Substitutions in a nanobody modelled against a heme biosynthesis enzyme

A phenylalanine near the start of a helix marks the binding site on this target, an enzyme of heme biosynthesis from Cytophagales, or possibly one domain of it. The site is mostly helical and mixes aromatic, aliphatic and charged side chains. The binder is a nanobody, numbered sequentially along its chain rather than by an antibody scheme. All structures and effects on binding are computed predictions, not measurements.

Target sequence: MNPDRVKQLEKFLQEDPNDSFSIYALALEYLPSNKLKSEELFNNLLKNHPDYIGTYYHAAALQSELGNIEKAETIYTNGISKAKELNEAHALRELQSAYTNFQFEND

Starting nanobody: QVQLQESGGGLVQPGGSLRLSCAASGSVSSINMMGWYRQPPGKQREWVATIISKGRTLYADSVKGRFAISRDNAKNTVYLQMNDLKPEDTAVYYCNAELLSGESWGQGTQVTVSS

The two are predicted to dock like this:
Amino acid sequence: MNPDRVKQLEKFLQEDPNDSFSIYALALEYLPSNKLKSEELFNNLLKNHPDYIGTYYHAAALQSELGNIEKAETIYTNGISKAKELNEAHALRELQSAYTNFQFEND
Amino acid sequence: QVQLQESGGGLVQPGGSLRLSCAASGSVSSINMMGWYRQPPGKQREWVATIISKGRTLYADSVKGRFAISRDNAKNTVYLQMNDLKPEDTAVYYCNAELLSGESWGQGTQVTVSS
Repeated sequence: MNPDRVKQLEKFLQEDPNDSFSIYALALEYLPSNKLKSEELFNNLLKNHPDYIGTYYHAAALQSELGNIEKAETIYTNGISKAKELNEAHALRELQSAYTNFQFEND
Repeated sequence: QVQLQESGGGLVQPGGSLRLSCAASGSVSSINMMGWYRQPPGKQREWVATIISKGRTLYADSVKGRFAISRDNAKNTVYLQMNDLKPEDTAVYYCNAELLSGESWGQGTQVTVSS
């Protein structure tokens, strides 16, 4: 976690609380050190910015790490559906690969 | 996968300028953001600057006003213009790309600010 970067991202969010990039970047900054805060920020993105395709990979992986297997599967499948809808070919490929690995690990 | 190649490092006197370049190749459409980090002698790697896909920029307080990050999307290249260089800016500078599923790092380029 980089304090200066967090400070600037939080300032961006004060200026525009709906800036999905700032929410996403902040969620990634907290991911190694504060998984609860990271989860809150990813949940905000899933609820309020469902078209921000970068969310699904990280949010699902975090839920799987936390042991919330059904929630992780829902996020993966919703992300795959959203990537198809938005014609996001690279995100789709990455999400499908991650979902396949998730299934093997929980089979 | 994404490969990053830095260039532009060197020896410069205090008050001088350098421009670093970082060319990205491979699966470049997957890059969310790119940035620069540095590792001063005997210290941990520290963040310097970031540029995102929409051109918004962030800077560490220690370099704000002296360094400028920019991107040429056609060349998949990020630049770090370093002005008013100081001895404490001496470090190995690394380019970083953040991807959907991880990150990629360059090999580093040495910047030495000395008389």

In the starting model, the binder's Met33 and Ile52 rest on that phenylalanine, Phe21. CDR2 also covers the target's Arg5, Gln8, Leu9 and Phe12 and reaches the acidic Glu15 and Asp19. CDR1 meets the target's Tyr24 and His90, while CDR3 extends to its Tyr57, His58, Ala91 and Glu94. Each candidate is made from the best design so far and compared with it, and every substitution is in the binder.

1. Ser29→Val in CDR1 is expected to leave affinity about the same. Serine only grazes the target's His90, whereas the more hydrophobic valine packs against it. The added contact brings no evident benefit, and the starting design is retained.

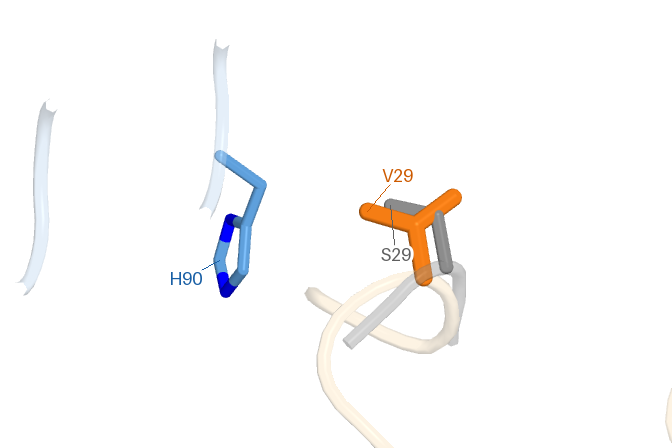
Ser29→Val beside the target's His90, with the old side chain in gray, the new one in orange and target residues in blue. Only one of the repeated predictions is pictured each time, with dashes for its possible hydrogen bonds; the text goes by what most predictions agree on, which may be fewer bonds.

2. With Ser53→Gly in CDR2, affinity is expected to rise greatly. Serine makes no stable contact with the target, and glycine just brushes the target's Phe21. The binder's Ile52 gains packing on the target's Ser22, while its Met33 leaves Phe21. So little direct contact hardly explains the gain, but glycine's small size and backbone freedom may let the loop settle more comfortably. Gly53 is carried forward.

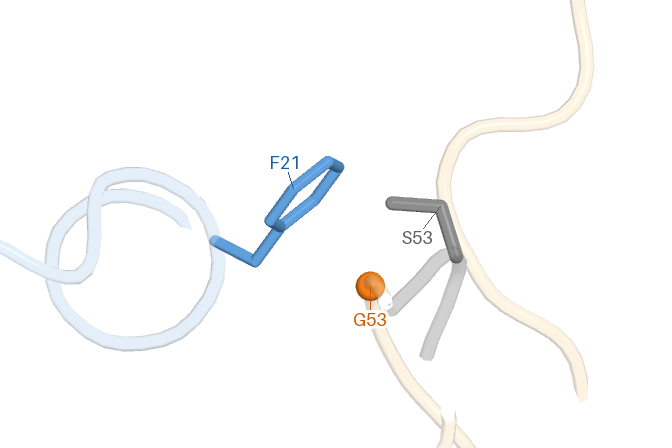
Ser53→Gly near the target's Phe21, with the old binder laid onto the new pose.

3. Ile52→Leu, also in CDR2, is expected to enhance affinity. Isoleucine lies against the target's Phe21 and Ser22, while leucine keeps Phe21 and exchanges the serine for Phe12. The binder's Lys54 also comes to rest on Phe21. Leucine branches farther from the backbone, which may help it reach both aromatic rings, a better match for a hydrocarbon side chain than a polar serine. This candidate becomes the best design so far.

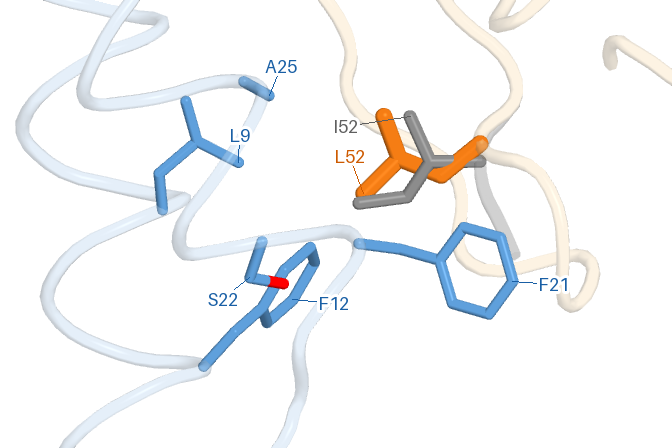
Ile52→Leu among the target's Leu9, Phe12, Phe21, Ser22 and Ala25.

4. For Leu58→Tyr in CDR2, the prediction is a large reduction in affinity. Leucine packs on the target's Gln8, Leu9 and Phe12. Tyrosine keeps only Phe12 of these, moving over to Phe21 and hydrogen bonding to Asp19, and the whole pose shifts. The binder's Met33, Trp47 and Thr50 find new contacts with the target's phenylalanines, but Asn32 loses the target's Tyr24 and Met33 loses Ala25. The ring probably does not fit where leucine sits, and Leu58 is retained.

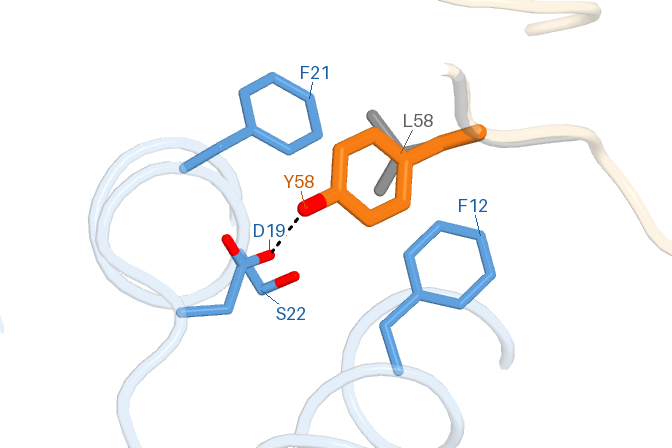
Leu58→Tyr with the target's Phe12, Asp19, Phe21 and Ser22, the old binder laid onto the new pose.

5. Leu58→Phe in CDR2 and Ser101→Arg in CDR3 are together expected to reduce affinity greatly. Beforehand, Leu58 lies on the target's Gln8, Leu9 and Phe12, and Ser101 packs on its Tyr57 and hydrogen bonds to Glu94. The candidate has no reliable bound arrangement, so its contacts cannot be read. A poorly fitting ring at position 58 would agree with the tyrosine result, but the long arginine could also be responsible. Neither substitution is kept.

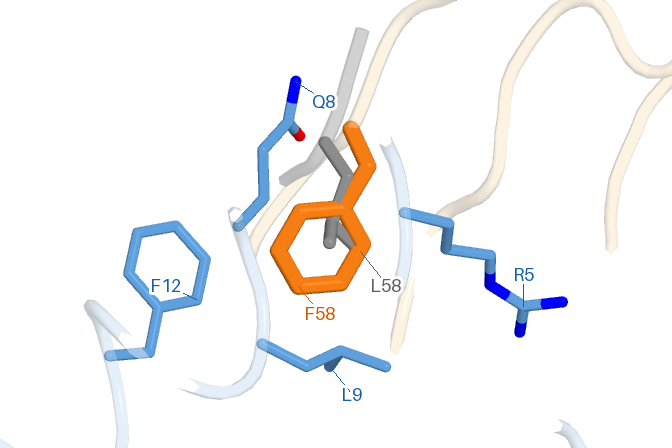
Leu58→Phe with the target's Arg5, Gln8, Leu9 and Phe12.

6. Thr50→Ser in CDR2 is expected to reduce affinity. Both residues make only glancing contact with the target's Arg5, and the differences appear elsewhere. The binder's Asn32 moves its hydrogen bond from the target's Tyr24 to Tyr52, Met33 loses the target's Ala25, and Arg56 loses its salt bridge to Asp19. The binder's Leu52 gains packing on the target's Leu9 and Ser22, evidently without compensating. Threonine's methyl group may help position the surrounding side chains, and Thr50 stays.

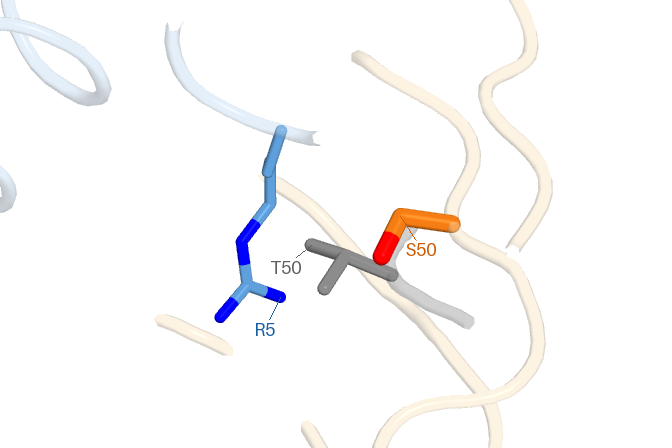
Thr50→Ser beside the target's Arg5.

7. A large loss of affinity is predicted for Arg56→Met in CDR2. Arginine packs on the target's Phe12 and forms salt bridges with Glu15 and Asp19. Methionine preserves the packing but offers these carboxylates neither a charge nor a hydrogen bond donor. The binder's Lys54 takes up a salt bridge with Asp19, and Thr50 hydrogen bonds to the target's Arg5, yet the loss remains. This suggests that position 56 needs a polar group facing the acidic patch. Arg56 is retained.

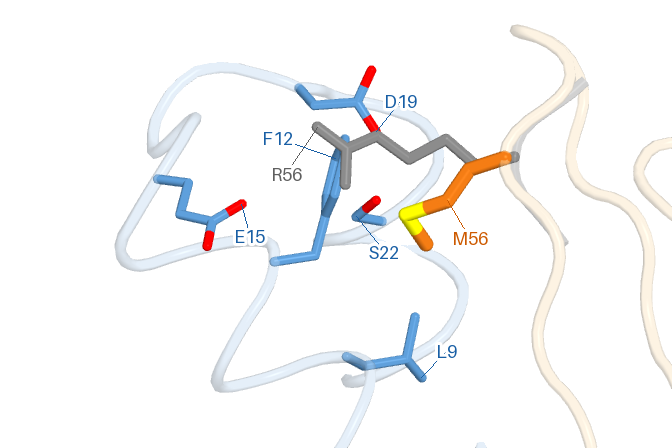
Arg56→Met with the target's Leu9, Phe12, Glu15, Asp19 and Ser22.

8. The pairing of Lys54→Gly in CDR2 with Leu100→Ile in CDR3 is expected to enhance affinity. Glycine gives up most of lysine's contact with the target's Phe21. Isoleucine keeps leucine's packing on the target's Ala91 and its backbone hydrogen bond to His58, but rests on Tyr57 instead of Glu94. An aromatic ring may suit this nonpolar side chain better than a glutamate does, and another glycine may ease the CDR2 turn. Neither substitution is tested alone, so the gain belongs to the pair, and both are carried forward.

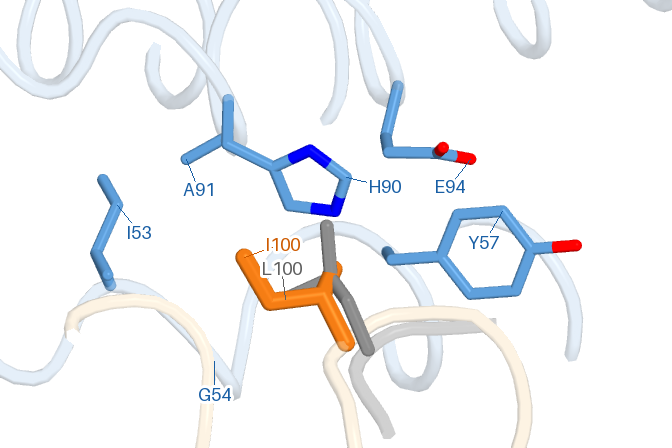
Leu100→Ile with the target's Ile53, Gly54, Tyr57, His90, Ala91 and Glu94.

9. Arg56→His in CDR2 makes little difference to predicted affinity. In the best design so far, arginine packs on the target's Phe12 and pairs with Glu15. Histidine also packs on Phe12 but hydrogen bonds to Asp19, while the binder's Leu52 loses contact with Phe12. Set beside methionine, this suggests that a polar bond to either acid can serve, without necessarily requiring a full positive charge. The design keeps Arg56.

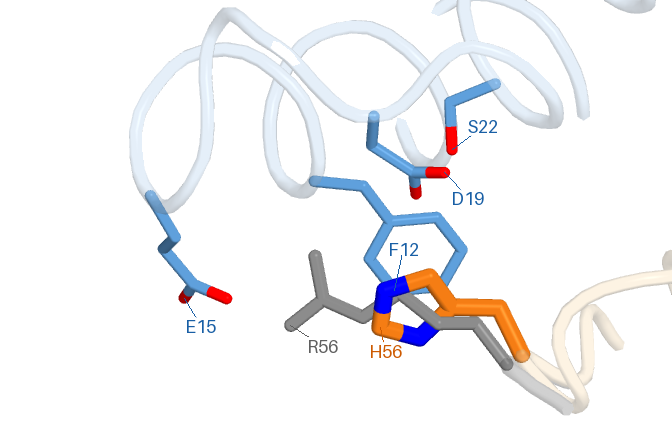
Arg56→His with the target's Phe12, Glu15, Asp19 and Ser22.

10. Affinity is expected to hold steady with Glu98→Val in CDR3. Glutamate hydrogen bonds to the target's Tyr24 and packs on both Tyr24 and Leu28, whereas the shorter valine only skims Leu28. The binder's Asn32 gains a hydrogen bond to the target's Tyr52. Either that bond offsets the loss or the glutamate's contacts contribute little. The substitution is not adopted.

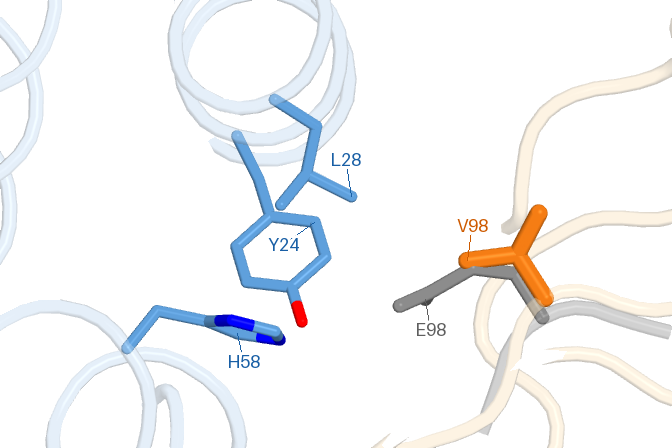
Glu98→Val with the target's Tyr24, Leu28 and His58.

11. Combining Gly54→Pro and Leu58→Val in CDR2 is expected to reduce affinity sharply. Proline packs on the target's Phe21, which glycine only brushes, but the binder's Leu52 loses that ring. Valine keeps leucine's contacts with the target's Arg5, Gln8 and Phe12 but falls short of Leu9. The binder's Tyr37 and Thr50 gain hydrogen bonds to Arg5, and Trp47 packs on the target's Asn2. A stiffened loop, an underfilled hydrophobic patch or both could explain the result, and neither substitution is kept.

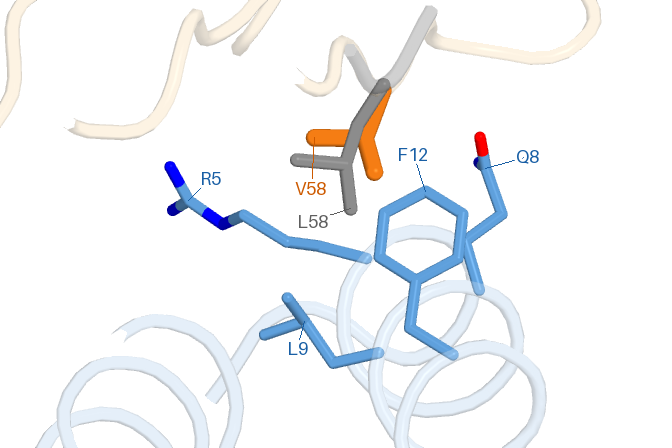
Leu58→Val with the target's Arg5, Gln8, Leu9 and Phe12.

12. Met33→Ala in CDR1 is predicted to cause a large drop in affinity. Methionine packs on the target's Tyr24 and Ala25, while alanine makes no lasting contact. The binder's Glu98 leaves Tyr24 for a salt bridge with the target's Arg5, which also gains a hydrogen bond from Thr50 but loses the packing of Leu58. Because Glu98→Val gives up Tyr24 with no clear cost, the missing methionine bulk is the likelier cause. Met33 stays.

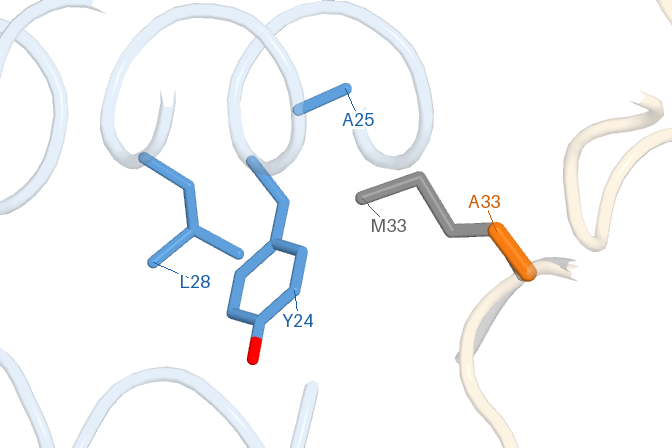
Met33→Ala with the target's Tyr24, Ala25 and Leu28.

13. No appreciable change in affinity is expected from Asn32→Ser in CDR1. Serine retains asparagine's packing on the target's Tyr24 but not its hydrogen bond, and the binder's Glu98 also loses its hydrogen bond and packing there. These bonds to Tyr24 thus appear dispensable, perhaps because water can replace them. The best design so far is unchanged.

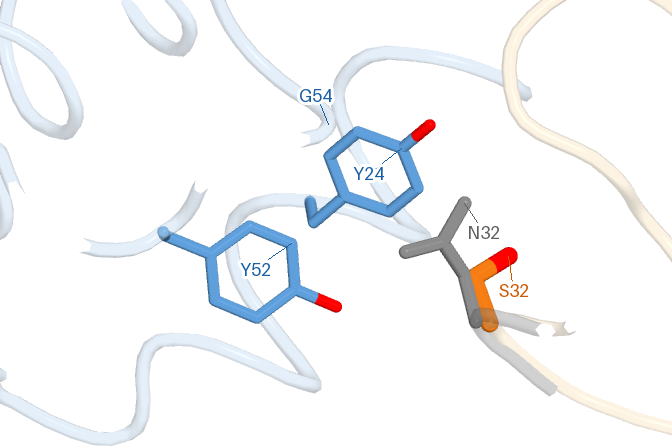
Asn32→Ser with the target's Tyr24, Tyr52 and Gly54.

14. Ser27→Val in CDR1 leaves predicted affinity much as it was. Valine turns serine's marginal contact with the target's His90 into packing. As at position 29, extra hydrophobic surface against this histidine seems to add little, and Ser27 is retained.

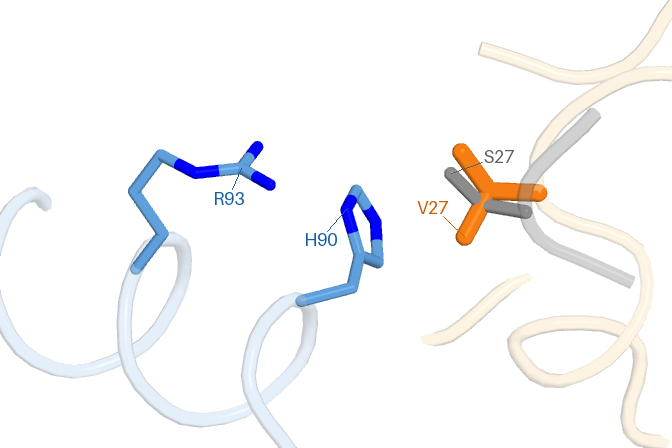
Ser27→Val with the target's His90 and Arg93.

15. Leu58→Gln in CDR2 is expected to reduce affinity severely. Leucine sits against the target's Arg5, Gln8, Leu9 and Phe12, whereas the glutamine candidate yields no dependable model of the complex. Glutamine is close to leucine in size, but its amide would probably be poorly satisfied against Leu9 and Phe12. Together with the other variants here, this suggests that both shape and hydrophobicity matter. Leu58 stays.

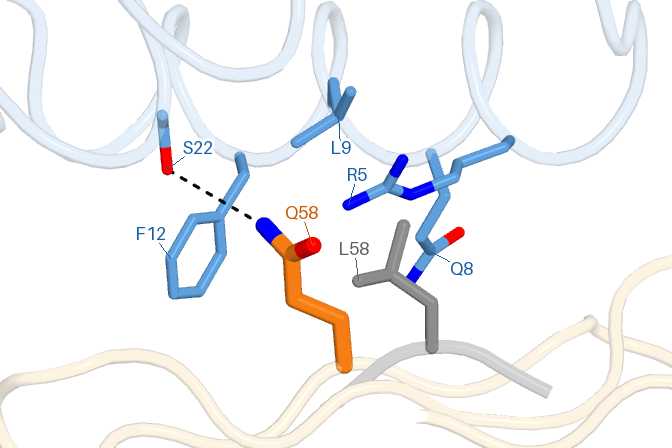
Leu58→Gln with the target's Arg5, Gln8, Leu9, Phe12 and Ser22.

16. With Leu99→Arg in CDR3, expected affinity is essentially unchanged. Leucine lightly touches the target's Tyr24 and His58. Arginine does the same and also grazes Glu94, without forming a salt bridge. The position appears too loosely engaged for the added charge to matter, and the substitution is not adopted.

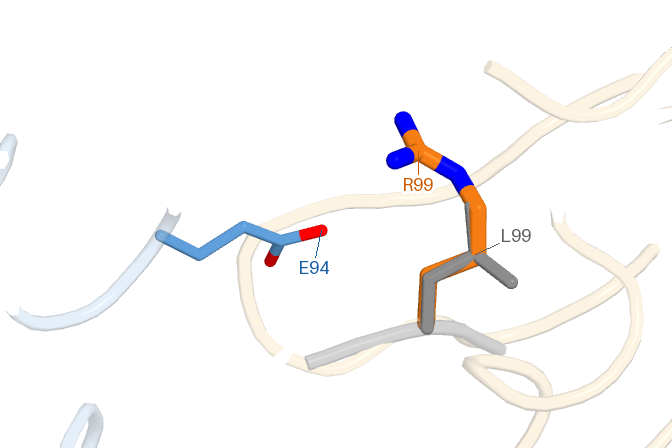
Leu99→Arg near the target's Glu94.

The best design overall is candidate 8, which carries Ile52→Leu, Ser53→Gly, Lys54→Gly and Leu100→Ile. Its interface is modelled with confidence, and it is expected to bind much more strongly than the starting nanobody.

Final nanobody: QVQLQESGGGLVQPGGSLRLSCAASGSVSSINMMGWYRQPPGKQREWVATILGGGRTLYADSVKGRFAISRDNAKNTVYLQMNDLKPEDTAVYYCNAELISGESWGQGTQVTVSS

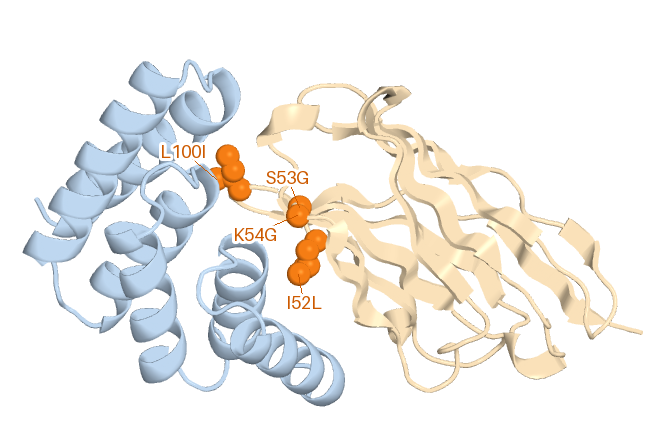
The whole final complex, with the target in pale blue, the binder in pale orange and the side chains that differ from the start as orange spheres.

Against this target, the predictions favor close-fitting nonpolar side chains at the core of the interface. They call for the binder's Leu58 on the target's Arg5, Gln8, Leu9 and Phe12, its Leu52 across Phe12 and Phe21, and its Met33 on Tyr24 and Ala25. Binder position 56 is best served by a side chain that packs on the target's Phe12 while bonding to Glu15 or Asp19, as arginine and histidine do. Within CDR2, threonine is preferred to serine at position 50, and glycine is strongly preferred to serine at 53. The binder's Gly54 and Ile100 are favored as a pair, with the isoleucine against the target's Tyr57 and Ala91.

The predictions show little preference among the residues tried at binder positions 27, 29, 32, 98 and 99, so extra packing on the target's His90 and hydrogen bonds to its Tyr24 are low priorities. They argue against tyrosine or glutamine at binder position 58, a nonpolar replacement such as methionine at 56, and shortening Met33 to alanine. The combinations of Phe58 with Arg101 and Pro54 with Val58 are also best avoided, although the share due to each substitution remains unresolved.